# Side-chain substitutions in a minibinder for an Enterococcus PTS subunit

The target is the PTS sorbitol transporter subunit IIA from Enterococcus.

Target sequence: MKLKSNWIKDAGGNDKMITGKITAIGEQAIDVNEKLLIFFDESATNGLKPYAIIQDVPKAAEITLQKGDEIRFGDMKYTVNHVGNTALKGLHEIQHASFVFDEVPESDSIVNGVYLSPFEVPQLEVGLTITYPGK

Starting binder: SWFMSTLELLEYLKERAEDEEMDELERLLEEDEEEFFEKLKELAKKYNVSKSVIVKYFAAYISEKRQ

The two are predicted to dock like this:
């Protein structure tokens, strides 16, 4: 008789890494006083581009994301603390999410938000690799 | 007593902004880029927040509306 224990953690497998690249940074996308960045793919309309970071993630549909996962901006590692209800669909369809470098609120989290720690906006540049977890 | 963070301002907008204003912003985004920027400036002034904060709220609004 084989007993399965809920104490057995999976060994850290070789989960798929889904990589993307920043292709543009809007002139007003990053403010030193703001801890929220919005990302889109290059289909973003011109009205949004000044305020957004544009990424190209060819395998975006393969992104998976849950609390405890890691996202990297270049070599800067961030832990996912919460994933908003619309965030993964946005990442899949138009590579859109709001990355929030702050505490998860008790209520009224941002619906398209991915909440990350540490609570520091990464230094971003065009050409930087972004690494998502995936299957 | 201190300035409000972006996240606090987004909560403020969730309580105060009208859906009709965001729907108009969505229409303008697709139909008239110059009017979109003018409306964005108008809303930023109305709510005493930056245009960036309005856009961040708007993106969340549209994401929820289209889910």
């Amino acid at each position: 008789m084989k007993l399965k224990s809920n104490w057995i953690k999976d060994a850290g497998g070789n989960d798929k890494m889904i990589t993307g690249k920043i292709t543009a940074i809007g002139e007003q996308a990053i403010d030193v006083n703001e801890k929220l960045l919005i990302f889109f793919d290059e289909s973003a309309t011109n009205g949004l581009k000044p305020y957004a970071i544009i990424q190209d993630v060819p395998k975006a549909a393969e992104i998976t994301l849950q609390k405890g996962d890691e996202i990297r901006f270049g070599d800067m590692k961030y832990t996912v603390n919460h994933v908003g209800n619309t965030a993964l669909k946005g990442l899949h369809e138009i590579q859109h999410a709001s990355f929030v470098f702050d505490e998860v609120p008790e209520s009224d989290s941002i619906v398209n938000g991915v909440y990350l720690s540490p609570f520091e906006v990464p230094q971003l540049e065009v050409g930087l690799t972004i690494t998502y977890p995936g299957k | 007593s201190w300035f409000m963070s972006t996240l606090e301002l987004l909560e403020y907008l969730k309580e105060r902004a009208e859906d009709e204003e965001m729907d108009e912003l969505e229409r303008l985004l697709e139909e008239d880029e110059e009017e979109f920027f003018e409306k964005l400036k108008e809303l930023a002034k109305k709510y005493n927040v930056s245009k960036s904060v309005i856009v961040k709220y708007f993106a969340a609004y549209i994401s929820e509306k289209r889910q």

All structures and binding outcomes here were computed, not measured.

## 1. F36A

The first mutant carried F36A and was predicted to bind more loosely than the parent sequence. F36, in binder helix 3, had rested against target loop residue G47. Alanine made no lasting contact, the binder shifted, and its K14 lost a salt bridge to target D108. Glycine leaves the backbone exposed, and a ring probably covers it better than a methyl group.

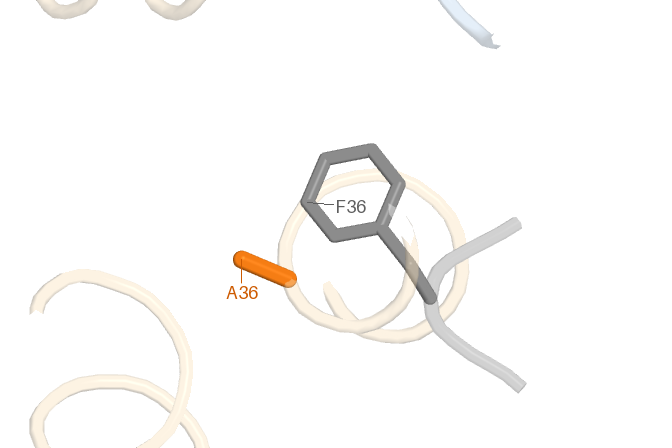
F36A with the old binder laid onto the new pose, old side chain gray and new orange; target residues, blue in these close-ups, are too distant to appear. These views use one predicted model apiece and draw its polar contacts as dashes; the text counts only contacts that most of the models share.

## 2. L29N/E33M/K51L

With L29N/E33M/K51L, the binder ranked far below the parent sequence in predicted binding and had no reliable placement. Binder L29 had contacted target T45, G47 and L48, E33 had grazed target N46, and K51 had lain against target Y51. Putting polar asparagine beside L48 may have hurt, but the substitutions cannot be separated.

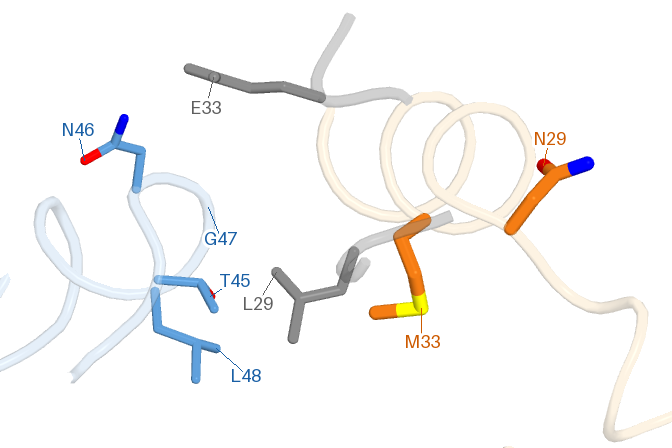
L29N/E33M laid onto the earlier pose, near target T45, N46, G47 and L48.

## 3. F36E/A59K/A60Y

F36E/A59K/A60Y greatly weakened predicted binding, leaving the pose uncertain. The ring over target G47 became a charged side chain. Both helix 4 alanines, which had skimmed the target around N112, grew much larger, so crowding is also plausible.

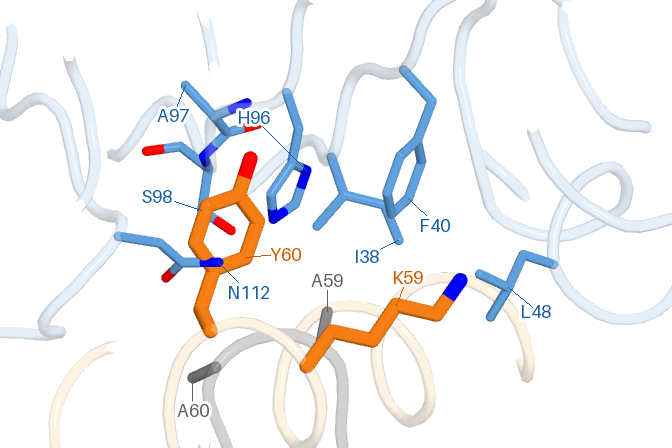
A59K/A60Y laid onto the earlier pose, near target I38, F40, H96 and N112.

## 4. F36Y

Incorporating F36Y boosted predicted affinity greatly, and this mutant became the parent sequence. Tyrosine kept phenylalanine's packing on target G47 and added a hydrogen bond to its backbone. The hydroxyl probably explains the gain by giving an exposed polar group a partner. Binder K56 also reached target I38, while L29 left target T45 and F37 left target P50.

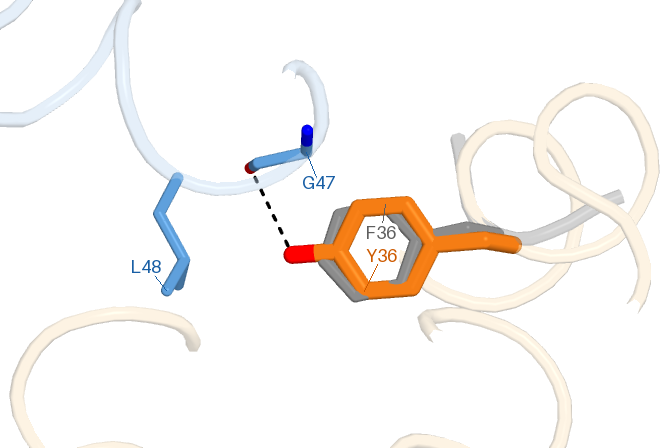
F36Y beside target G47 and L48.

## 5. T6D/K51W/E64F

T6D/K51W/E64F gave a far looser predicted binder than the parent sequence, with no dependable pose. Binder T6, K51 and E64 had touched target E34, Y51 and V111, respectively. Aspartate might repel E34, or the new rings might not fit.

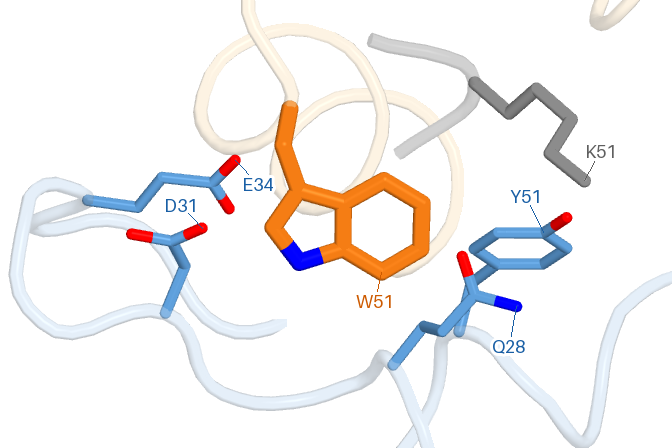
K51W laid onto the earlier pose, near target Q28, D31, E34 and Y51.

## 6. L7K/S50D/Q67F

With L7K/S50D/Q67F, predicted binding fell far below the parent sequence's. In helix 1, lysine lost L7's packing on target V100 and D102, while D50 lost serine's faint contact with target E34. The terminal F67 traded target T86 for K89, G90, E93 and I94. The binder shifted and broke its salt bridge to target D108, and the new packing apparently could not compensate.

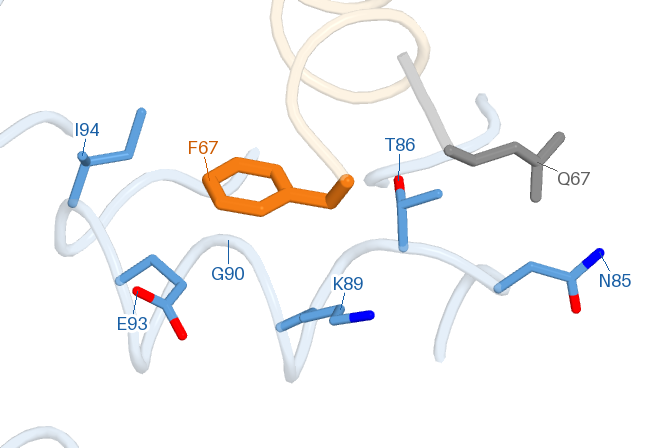
Q67F near target T86, K89, G90, E93 and I94.

## 7. L7I/Y36H/S50H

L7I/Y36H/S50H sharply weakened modelled binding, and no convincing pose emerged. Histidine is shorter than tyrosine and may have missed the backbone of target G47. Altered branching against target V100 or added bulk near target E34 could also have contributed.

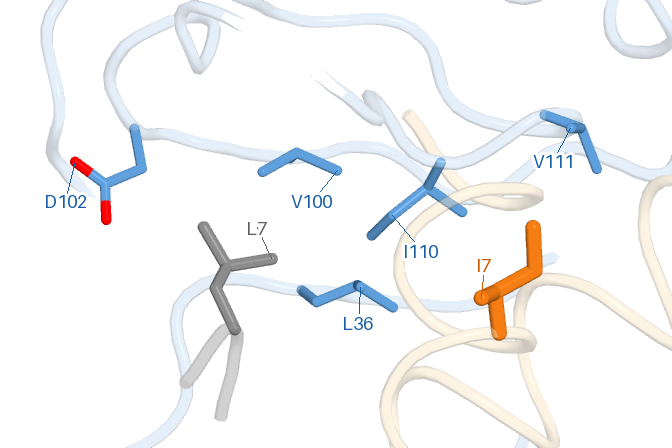
L7I laid onto the earlier pose, near target V100, D102 and I110.

## 8. K51D

Incorporating K51D cut predicted affinity heavily and left the binder without a trustworthy pose. K51, in binder helix 4, had packed against target Y51. Lysine's long carbon chain can lie along an aromatic ring, whereas short, negative aspartate is probably a poor replacement.

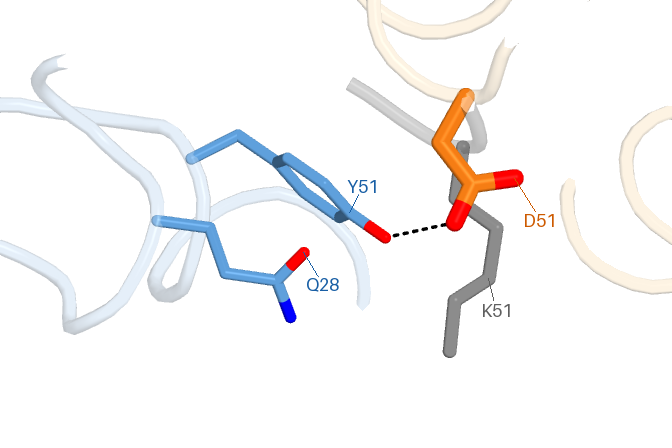
K51D near target Q28 and Y51.

## 9. L40G

The L40G mutant was computed to bind far more loosely than the parent sequence and could not be placed reliably. Glycine removed another side chain that had touched target Y51. It may also have destabilized binder helix 3.

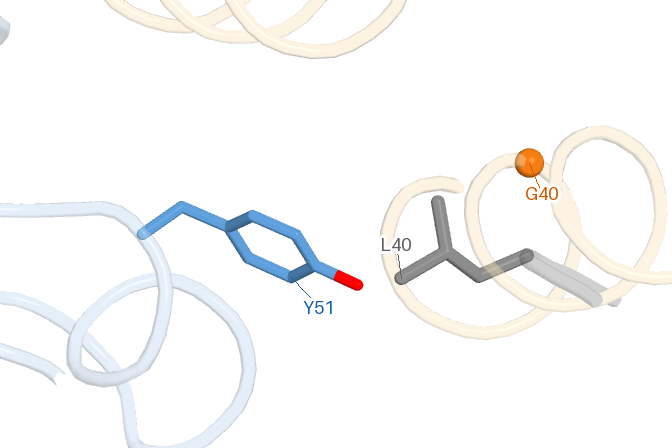
L40G near target Y51.

## 10. K56E

With K56E, the binder ranked far below the parent sequence in predicted binding, its pose unresolved. Binder K56 had formed a salt bridge with target E34, hydrogen-bonded to the backbone of target L36, and packed on target L36 and I38. Reversing the charge presumably turned attraction to E34 into repulsion.

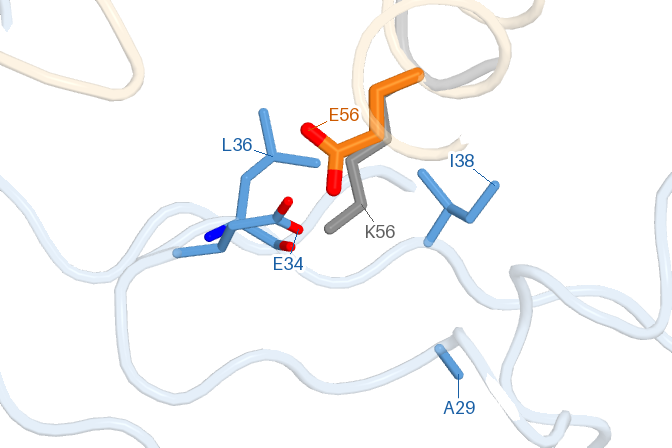
K56E laid onto the earlier pose, near target A29, E34, L36 and I38.

## 11. E38K

E38K left predicted binding about as it was, and the parent sequence stayed. Neither side chain at this helix 3 position consistently touched the target, which probably explains why this charge reversal was tolerated.

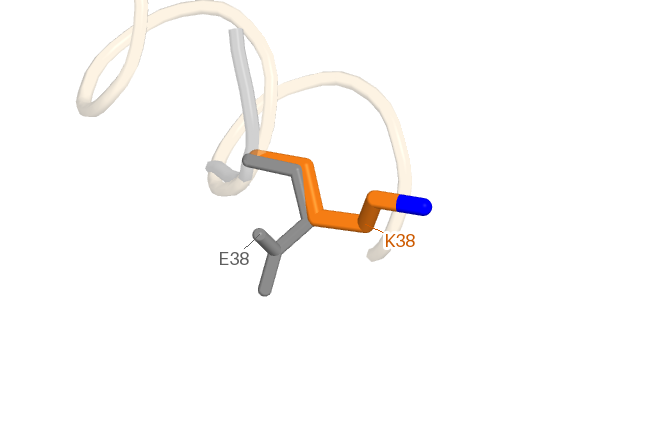
E38K, with no target residue close enough to draw.

## 12. L7N/E11R/Y36S

Incorporating L7N/E11R/Y36S reduced predicted affinity. Binder N7 lost contact with target V100 and D102, S36 lost target G47, and position 11 had no lasting contact before or after. Serine's hydroxyl was probably too close to the helix to stand in for tyrosine's. The binder moved, losing its salt bridge to target D108 and bringing its own E8 near that like charge.

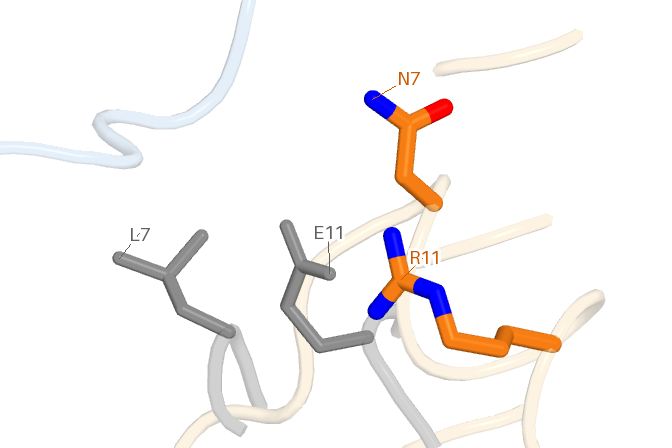
L7N/E11R with the old binder laid onto the new pose and no target residue in range.

## 13. A59F

A59F produced a much looser predicted binder than the parent sequence, without a credible pose. Binder A59 had only brushed target H96 and N112. Whatever room lay between them was probably too small for a phenyl ring.

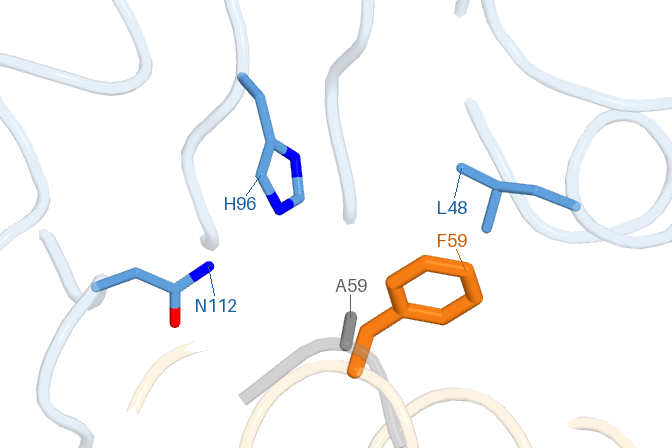
A59F near target L48, H96 and N112.

## 14. L9K/V53I/S63A

With L9K/V53I/S63A, the binder ranked above the parent sequence in predicted binding and replaced it. Binder position 9 stayed clear of the target, while I53 packed on target E34, which valine had hardly reached. A63 kept its contact with target N112 but gave up serine's hydrogen bond to target T86. Binder T6 also left target E34, and K56 lost its hydrogen bond to target L36. Closer packing at 53 may have helped, though no substitution was tested alone.

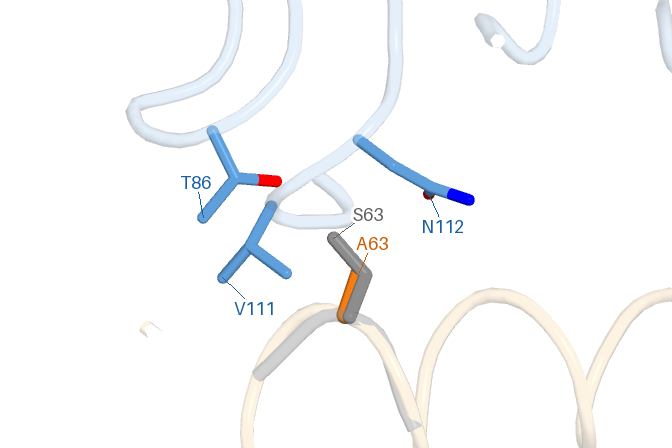
S63A near target T86, V111 and N112.

## 15. K51D

K51D, now in the new parent sequence, greatly weakened predicted binding. Aspartate scarcely reached target Y51, where lysine had packed. The binder shifted, L29 left target G47 and L48, and Y36 lost its hydrogen bond to G47. This suggests that binder K51 helps position the neighbouring helices too.

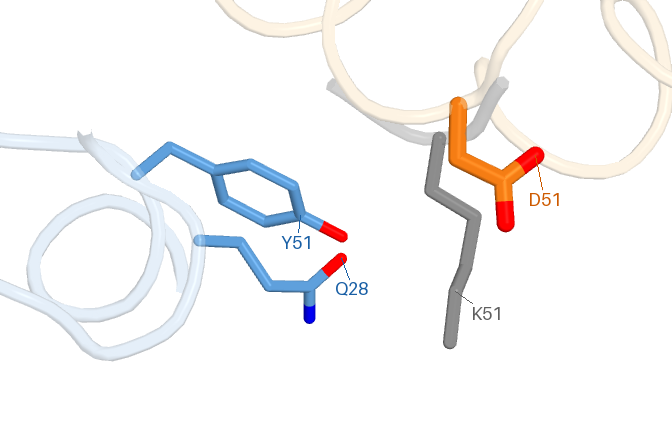
K51D beside target Q28 and Y51.

## 16. A59V

Incorporating A59V raised predicted affinity, and the mutant became the parent sequence. Alanine had barely reached target I38, H96 and N112, whereas valine packed on target strand residues I38, F40 and H96. It seems to have filled a small, largely hydrophobic hollow that could not take phenylalanine.

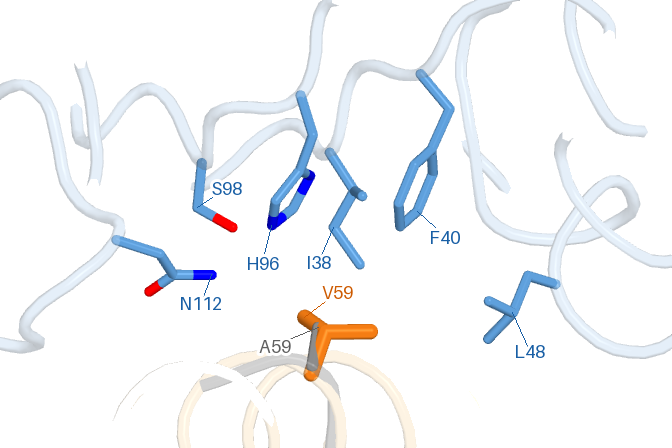
A59V among target I38, F40, L48, H96, S98 and N112.

## 17. V59I

The V59I mutant was predicted to bind about as tightly as the parent sequence and was not carried forward. Isoleucine contacted target L48 instead of I38, F40 and H96. Binder F58, A60 and E64 lost their packing, while Q67 gained target V111. The extra carbon apparently rearranged the fit without improving it.

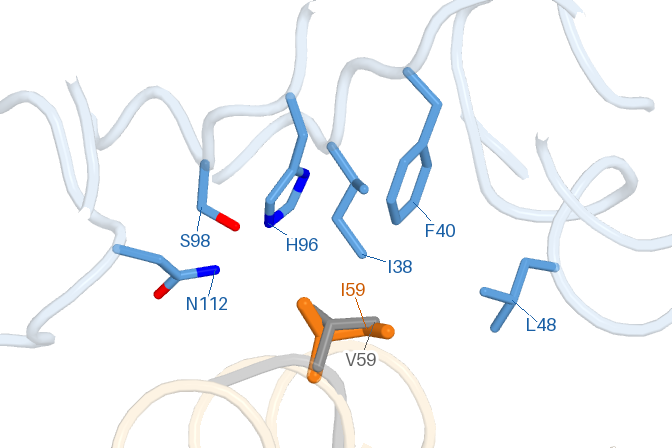
V59I among target I38, F40, L48, H96, S98 and N112.

## 18. F37M

With F37M, the binder ranked alongside the parent sequence in predicted binding, so the parent was kept. Binder F37 had packed on target G47 and P50, while methionine only grazed target N46 and G47. The contacts do not explain why this cost so little.

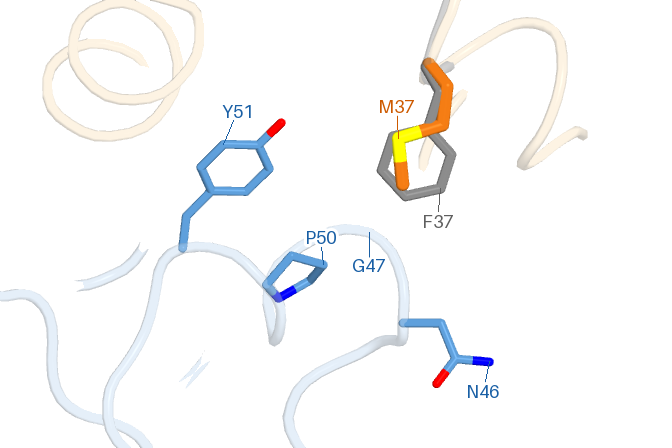
F37M near target N46, G47, P50 and Y51.

## 19. L29N/V55W/A60Y

L29N/V55W/A60Y severely weakened predicted binding and gave no reliable pose. Binder L29 had packed on target G47 and L48, V55 on target Y51, and A60 on target I110. Lost hydrophobic contact, crowding by the large rings, or both could be responsible.

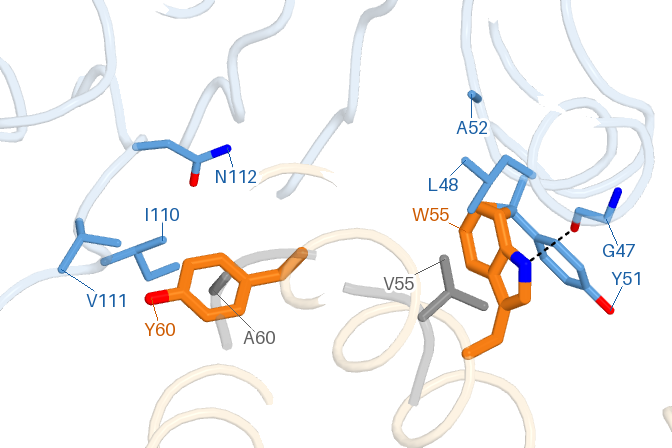
V55W/A60Y laid onto the earlier pose, near target L48, Y51, I110 and N112.

## What the predictions favor

The best design was mutant 16, carrying L9K/F36Y/V53I/A59V/S63A. Its interface was modelled with confidence, and its predicted binding was far better than the starting binder's.

Final binder: SWFMSTLEKLEYLKERAEDEEMDELERLLEEDEEEYFEKLKELAKKYNVSKSIIVKYFVAYIAEKRQ

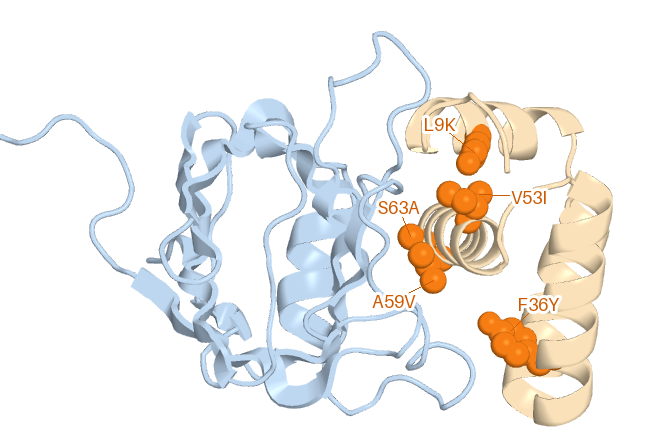
The final complex, target pale blue and binder pale orange, with side chains that differ from the start as orange spheres.

The predictions favor tyrosine at binder position 36, covering target G47 and hydrogen-bonding to its backbone. They also favor L40 and K51 against target Y51, a positive K56 facing target E34, and a modest branched side chain at 59, where valine fitted target I38, F40 and H96 and isoleucine did about as well.

Binder L7 on target V100, L29 on target L48 and I53 on target E34 look worth keeping, though they changed only alongside other substitutions. Position 38 tolerated a charge reversal, and 37 accepted methionine.

The predictions argue against acidic residues at binder 51 or 56, alanine at 36, glycine at 40, and phenylalanine at 59. Large rings at 55 or 60 are also suspect, but were tried only in combinations.